# Varying a nanobody against a bacterial Mut7-C RNAse domain-containing protein

The target is a bacterial Mut7-C RNAse domain-containing protein, or possibly one domain of it: MNTTNPIIFVADTMLGKLARYLRIMGYDTFYQTSYPDQRLSELVKEGRILLTRNHETANQYLNSIFVDCDLVKDQLKAVDKSLKLTRDRRDWFTRCIVCNSPLSKAELEVARQNVPDFVFSKYHERIVFCPTCKRFYWPGSHRERMVERLTDWGY

The starting nanobody, numbered sequentially rather than by an antibody scheme, is: QWQLVESGGGLVQAGGSLRLSCTASGRTISDDEMGWYRQTAGNEREWVAFIEDGDWIFYADSVKGRFTISRDNAKNTVYLQMNSLKPEDTAVYYCARLSTKGGSSDFKYYWGQGTPVTVSS

Here is the predicted structure of the unmutated complex.
Amino acid sequence: MNTTNPIIFVADTMLGKLARYLRIMGYDTFYQTSYPDQRLSELVKEGRILLTRNHETANQYLNSIFVDCDLVKDQLKAVDKSLKLTRDRRDWFTRCIVCNSPLSKAELEVARQNVPDFVFSKYHERIVFCPTCKRFYWPGSHRERMVERLTDWGY
Amino acid sequence: QWQLVESGGGLVQAGGSLRLSCTASGRTISDDEMGWYRQTAGNEREWVAFIEDGDWIFYADSVKGRFTISRDNAKNTVYLQMNSLKPEDTAVYYCARLSTKGGSSDFKYYWGQGTPVTVSS
Repeated sequence: MNTTNPIIFVADTMLGKLARYLRIMGYDTFYQTSYPDQRLSELVKEGRILLTRNHETANQYLNSIFVDCDLVKDQLKAVDKSLKLTRDRRDWFTRCIVCNSPLSKAELEVARQNVPDFVFSKYHERIVFCPTCKRFYWPGSHRERMVERLTDWGY
Repeated sequence: QWQLVESGGGLVQAGGSLRLSCTASGRTISDDEMGWYRQTAGNEREWVAFIEDGDWIFYADSVKGRFTISRDNAKNTVYLQMNSLKPEDTAVYYCARLSTKGGSSDFKYYWGQGTPVTVSS
């Protein structure tokens, strides 16, 4: 039996945009705008790689990546340099960008009832659902802009 | 408050053409998801054509090849060019803006007043 030890992250409060792009690429990336005391330590103990812009915090955790860049493009490059991020686009858009939960394929009649009618007409079985936050997503122009941006960055 | 105002409807013979216009006031619509719907008496509105952000254009099967949606950002206007009109295209045509909040199911439509189109045989 083969097992996979997937790369999972926690991002400090200053890295929300980076967390969003890692989620777009399919990575389990924990992110909050504030952390209670010891919460980061707990998440790292769970096996998450800490992404941080704080040099002292990065030195405190062996399993961390220091990202001292302002632009999310450069932050993503720094993570990619430390560990090789996937170039397999089949993992893209498999995870909710809002709540980090894995997305599920939406049942067709449920999707029909919960998305705009032209969206259902165009996208049907490609509509996906977050079981946690109850959002439906589809591969429209907003997704295409995210794909174009990542493509331009080399992914 | 902002609004959408349709114009260009009227009476036309089958096989003819019309161009509908939808002009926004109080809001720039150049990056909005915009479309055209139509409604016959006693029926629900049905989508006809939609333009998402930029170049993403969609048509209902019943109008493909005959209708063209476009926008002119300098005039803050969306058009529907309707060619090869048929009597079954007779309806009140509505301009719509769709707000999807980032491509999610939390959406809302904003409608114009409608412009009637009659296609006689």

All structures and binding differences here are computed predictions, not measurements.

## Step 1: Leu98Met

Leu98, in the binder's CDR3, rests against the target's Pro116 and Phe118. In this binder, Leu98Met reduces predicted binding, so the starting design remains the reference, the best design so far. The variant cannot be placed reliably, but flexible methionine may fit less snugly than leucine.

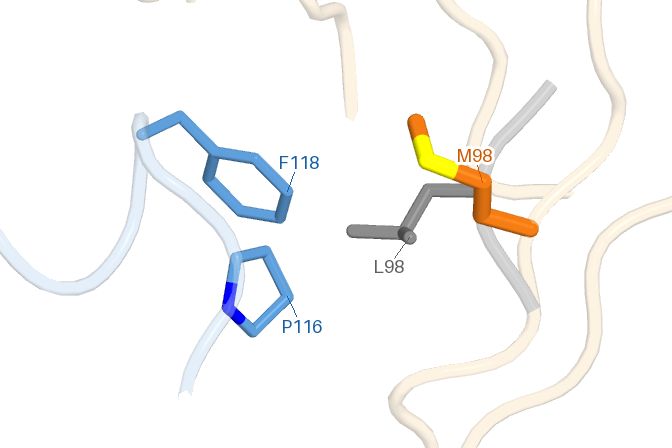
Leu98Met beside Pro116 and Phe118, with the old side chain gray, the new one orange and target residues blue. These views use one predicted model apiece and draw its polar contacts as dashes; a bond that most other predictions lack is treated as absent in the text.

## Step 2: Glu52Trp

Glu52 in CDR2 touches target Phe118 and Ser141, hydrogen bonding to the serine's side chain and backbone. With tryptophan here, the binder is predicted to underperform the reference. No dependable pose emerges; presumably the bulky indole cannot reproduce the carboxylate's hydrogen bonds.

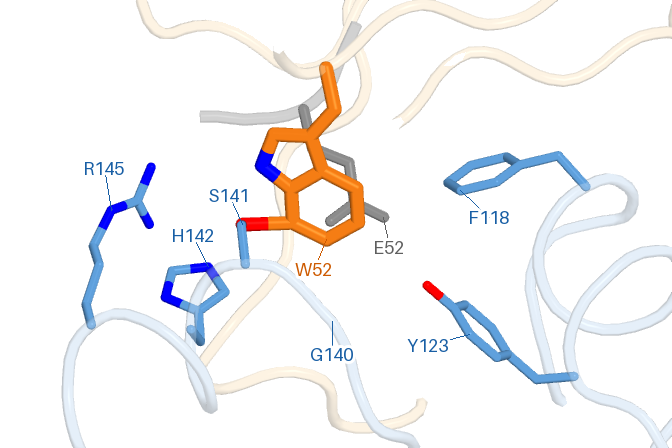
Glu52Trp with target Phe118, Ser141, His142 and Arg145.

## Step 3: Leu98Ile

This change swaps the leucine on target Pro116 and Phe118 for its isomer. Judged against the reference, the variant's predicted hold is looser. Its geometry is uncertain, but since size and hydrophobicity are preserved, the position of the branch probably matters.

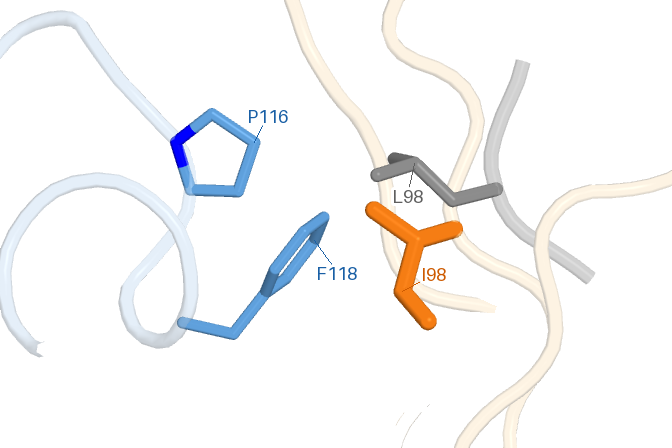
Leu98Ile next to target Pro116 and Phe118.

## Step 4: Asp53Asn, Leu98Asn, Gly102Tyr and Tyr109His

Asp53 in CDR2 forms a salt bridge with target Arg145. In CDR3, Leu98 lies on target Pro116 and Phe118, Gly102 grazes His142, and Tyr109 brushes Pro116 through Phe118. Together, the four changes reduce predicted binding and leave the pose unresolved. Neutralizing Asp53 and making position 98 polar are both plausible costs, though their effects cannot be separated from the rest.

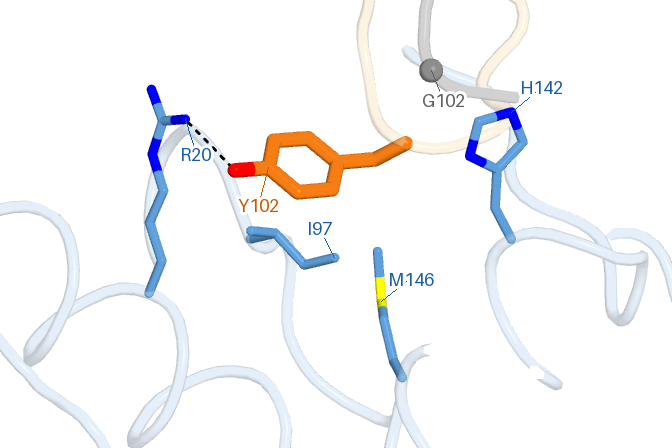
Gly102Tyr among target Arg20, Ile97, His142 and Met146.

## Step 5: Phe58Tyr

Phe58 in CDR2 lies against Phe118 and Lys122 on a target helix. With tyrosine in its place, the binder is predicted to outperform the reference, and the change is carried forward.

The ring keeps its partners and now also touches and hydrogen bonds to target Tyr123, while binder Asp53 loses its packing against Arg145. The gain likely comes from a hydroxyl that finds a polar partner without disturbing the aromatic fit.

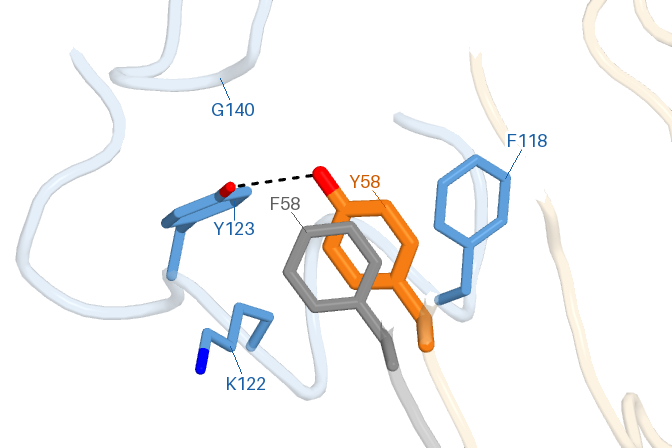
Phe58Tyr with target Phe118, Lys122 and Tyr123.

## Step 6: Phe107Lys

In the new reference, CDR3's Phe107 covers target Asn114, Val115 and Pro116. The lysine variant's predicted hold is much looser. There is no trustworthy pose to inspect, but a charged chain seems a poor substitute for a ring on this largely nonpolar patch.

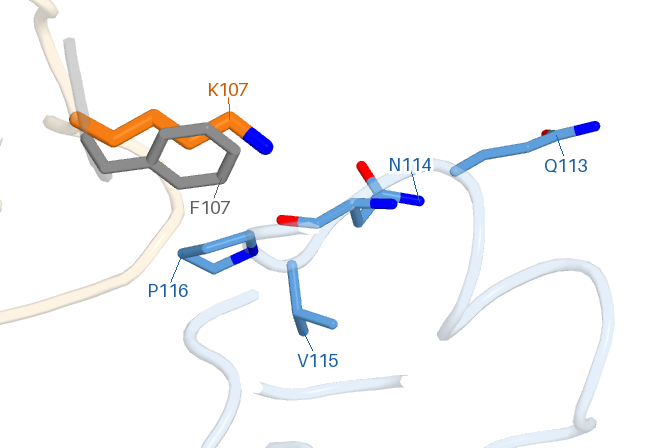
Phe107Lys beside target Asn114, Val115 and Pro116.

## Step 7: Ser105Phe

Ser105 in CDR3 sits against Phe136 on a target strand, hydrogen bonding to its backbone through both main chain and hydroxyl. Ser105Phe reduces predicted binding.

The phenylalanine leans on target Arg135 instead, and the Phe136 contacts disappear. Binder Tyr109 gains a hydrogen bond to target Asp117, which apparently does not repay the lost strand pairing.

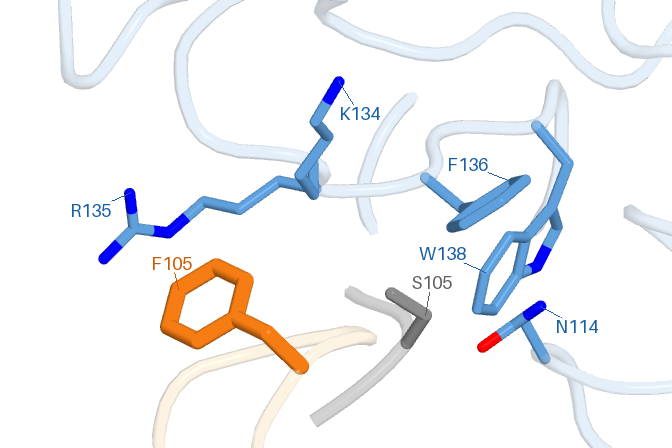
Ser105Phe near target Lys134, Arg135, Phe136 and Trp138.

## Step 8: Phe50Trp, Leu98Ile, Ser105Val and Phe107Tyr

Phe50 in CDR2 and Leu98 both contact target Phe118, Ser105 pairs with Phe136, and Phe107 covers Asn114 through Pro116. With all four replaced, the binder is predicted to fall far short of the reference, and its placement is unclear. Leu98Ile was already unfavorable alone, and valine lacks the serine's hydroxyl, but no single change can be assigned the loss.

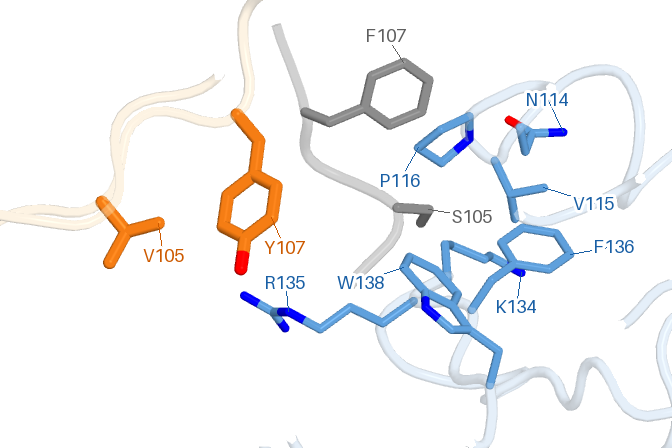
Phe107Tyr and Ser105Val, superimposed on the reference pose, with target Val115, Pro116 and Phe136.

## Step 9: Tyr109Glu

Tyr109 in CDR3 makes only glancing contact with target Pro116, Asp117 and Phe118. Judged against the reference, the glutamate variant's predicted grip is far weaker. Such light contacts do not explain so large a drop, and no reliable pose is available. Repulsion from Asp117 is one possibility; another is that the tyrosine supports the shape of CDR3.

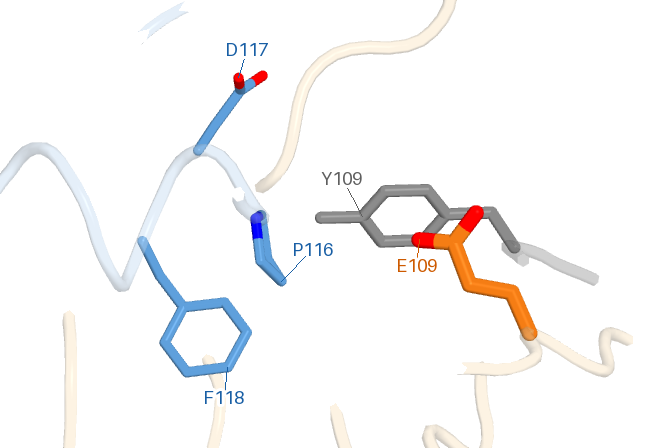
Tyr109Glu beside target Pro116, Asp117 and Phe118.

## Step 10: Tyr58Lys

Binder Tyr58 spans target Phe118, Lys122 and Tyr123, with a hydrogen bond to the last. Replacing it with lysine sharply reduces predicted binding. The complex is poorly defined, but losing the ring while bringing a positive charge near Lys122 is a likely cause.

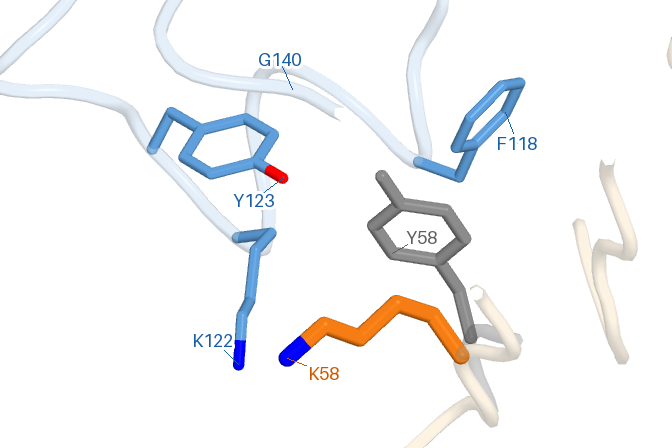
Tyr58Lys, overlaid on the reference pose, with target Phe118, Lys122 and Tyr123.

## Step 11: Glu52Leu, Trp56Glu, Tyr58Ile and Phe107Tyr

In CDR2, Glu52 hydrogen bonds to target Ser141, Trp56 lies over Gly140, Ser141 and Glu144, and Tyr58 meets Phe118, Lys122 and Tyr123. Binder Phe107 covers Asn114 through Pro116. The combined variant is predicted to underperform the reference.

The binder settles differently. Leu52 touches target Phe118 and Lys122, Glu56 forms a salt bridge with Lys122, Ile58 keeps only Phe118, and Tyr107 stays on Val115 and Pro116. Binder Asp53 now meets Ser141, and Gly103 makes a backbone hydrogen bond with Trp138. These additions seem not to replace the original CDR2 rings and hydrogen bonds.

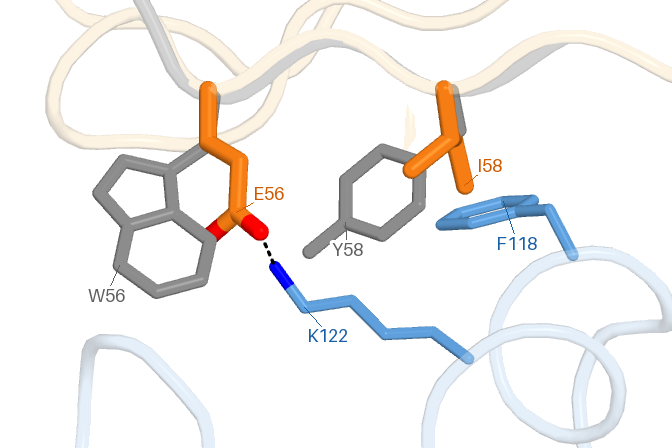
Trp56Glu and Tyr58Ile with target Phe118 and Lys122, the old binder superimposed on the new pose.

## Step 12: Trp56Glu, Tyr58Leu, Ser99Asp and Tyr109Glu

Trp56 and Tyr58 contact the target around Ser141 and Lys122 respectively, Tyr109 skims Pro116 through Phe118, and CDR3's Ser99 has no consistent partner. This variant's predicted hold is much looser than the reference's, with no convincing pose. Removing three rings and adding three carboxylates probably suits a surface bearing Asp117 and Glu144 poorly, and Tyr109Glu alone was already very costly.

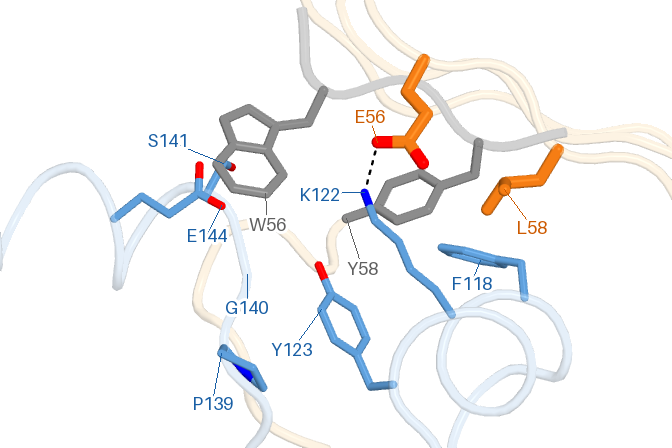
Tyr58Leu and Trp56Glu with target Phe118, Lys122, Tyr123, Ser141 and Glu144.

## Step 13: Phe107Arg

Arginine now replaces the binder's ring on target Asn114, Val115 and Pro116. The change greatly reduces predicted binding. Its contacts cannot be read with confidence, but the agreement with lysine suggests that this patch prefers an aromatic face to a long cation.

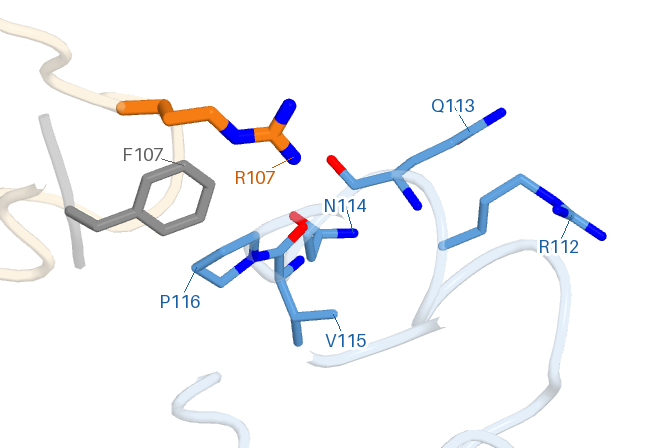
Phe107Arg, placed on the reference pose, along target Arg112 through Pro116.

## Step 14: Leu98Met

Methionine again replaces the leucine on target Pro116 and Phe118, this time with binder Tyr58 present. The variant is predicted to underperform the reference.

Met98 reaches the same partners, but the framework's Tyr37 loses its hydrogen bond to target Asp117. Taken with isoleucine, this suggests that hydrophobicity is not enough and leucine's shape helps seat the binder.

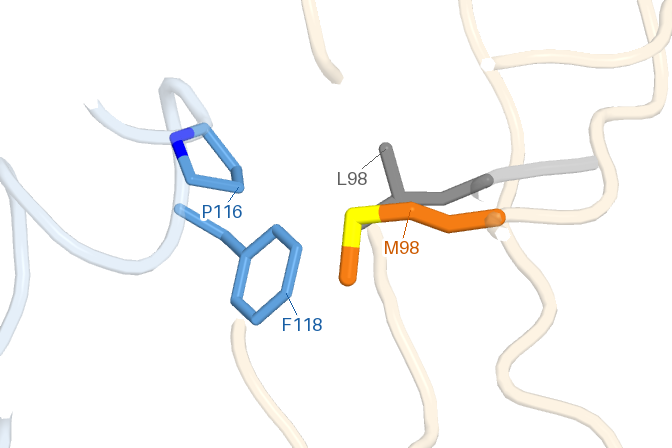
Leu98Met against target Pro116 and Phe118.

## Step 15: Glu33Tyr

Glu33 in CDR1 makes no sustained contact with the target. Judged against the reference, the tyrosine variant's predicted hold is much firmer, and it becomes the new reference.

Tyr33 lies against target Phe118 and hydrogen bonds to Trp138. Those contacts plausibly help, though removing a carboxylate from beside an aromatic patch may also be part of the benefit.

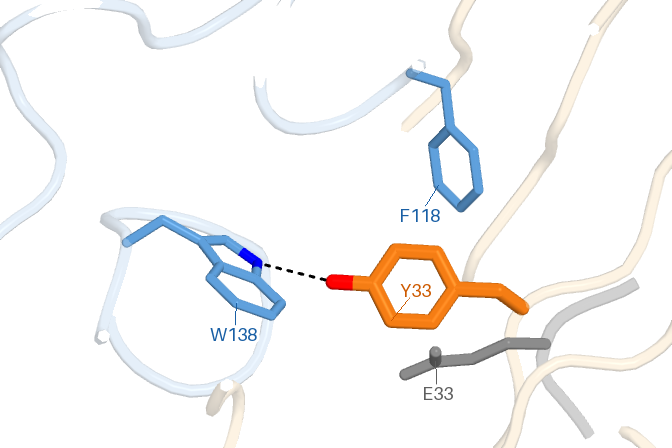
Glu33Tyr with target Phe118 and Trp138.

## Step 16: Glu52Leu

In this reference, binder Glu52 touches and hydrogen bonds to target Ser141. Glu52Leu strongly reduces predicted binding.

Leucine only grazes Ser141 and Arg145, and binder Tyr33 moves its hydrogen bond from Trp138 to Ser141. As with tryptophan earlier, the likely problem is that the serine loses a well-placed acceptor.

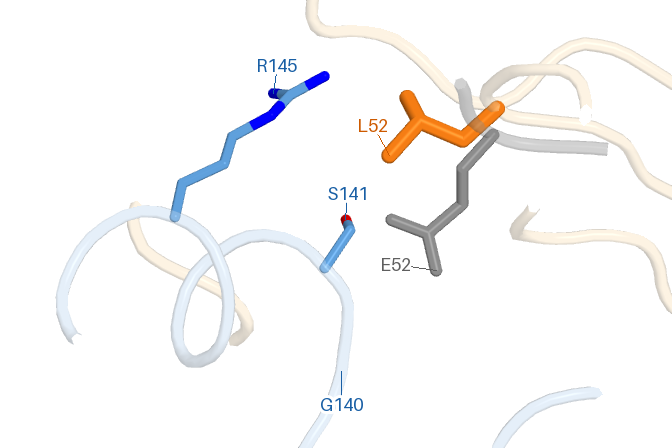
Glu52Leu near target Gly140, Ser141 and Arg145.

## Step 17: Tyr33Gly, Thr100Ile, Gly102Phe and Phe107Tyr

Tyr33 engages target Phe118 and Trp138. In CDR3, Thr100 brushes Trp138, Gly102 lightly touches Tyr137 and His142, and Phe107 rests on Val115 and Pro116. With all four changes, the binder is predicted to outperform the reference, and they are kept.

Phe102 reaches a new patch formed by target Arg20, Ile97 and Val98. Ile100 still only brushes Trp138, and Tyr107 keeps the old ring's partners. Gly33 makes no lasting contact, and binder Tyr37 lets go of Asp117. The new packing at 102 may outweigh these losses, but no variant tests it alone.

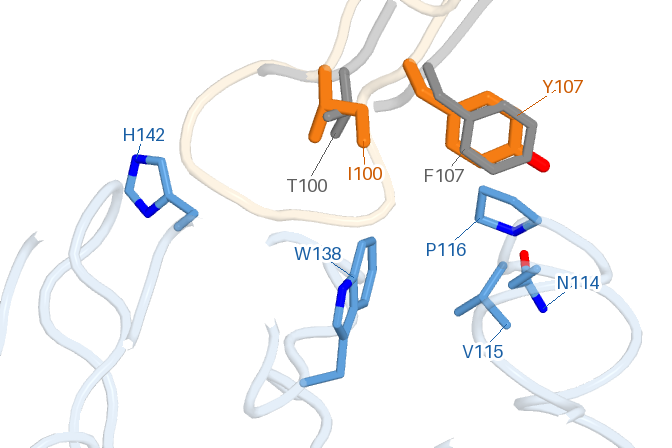
Phe107Tyr and Thr100Ile with target Val115, Pro116, Trp138 and His142.

## The design with Glu33Gly, Phe58Tyr, Thr100Ile, Gly102Phe and Phe107Tyr

The best design comes from step 17. It has a confidently modelled interface and is predicted to bind far better than the start.

Its sequence is: QWQLVESGGGLVQAGGSLRLSCTASGRTISDDGMGWYRQTAGNEREWVAFIEDGDWIYYADSVKGRFTISRDNAKNTVYLQMNSLKPEDTAVYYCARLSIKFGSSDYKYYWGQGTPVTVSS

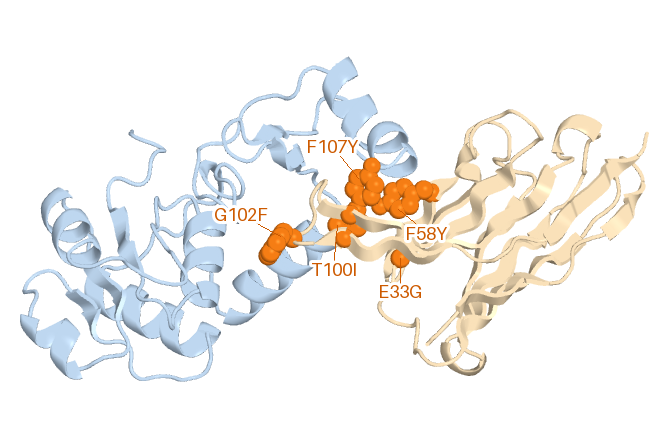
The whole final complex, with the target pale blue, the binder pale orange and side chains that differ from the start as orange spheres.

## What this target wants from a binder

The predictions favor a largely hydrophobic, aromatic surround for target Phe118, supplied by binder Trp47, Phe50, Tyr58 and Leu98. Leucine does better than methionine or isoleucine at 98, and tyrosine at 58 adds a hydrogen bond to Tyr123. Position 107 suits a ring, phenylalanine or tyrosine, over target Val115 and Pro116.

Around that core, the favored design keeps Glu52 bonded to target Ser141, Trp56 across Gly140, Ser141 and Glu144, and a small Ser105 paired with the Phe136 backbone. Binder Asp53 and Asp106 form salt bridges with target Arg145 and Arg135 respectively. Tyrosine is strongly preferred to glutamate at 33, yet glycine serves in a combination that includes Phe102 reaching target Arg20, Ile97 and Val98.

The predictions argue against positive charges at 58 or 107, glutamate at 109, large hydrophobic residues at 52, and a bulky ring at 105.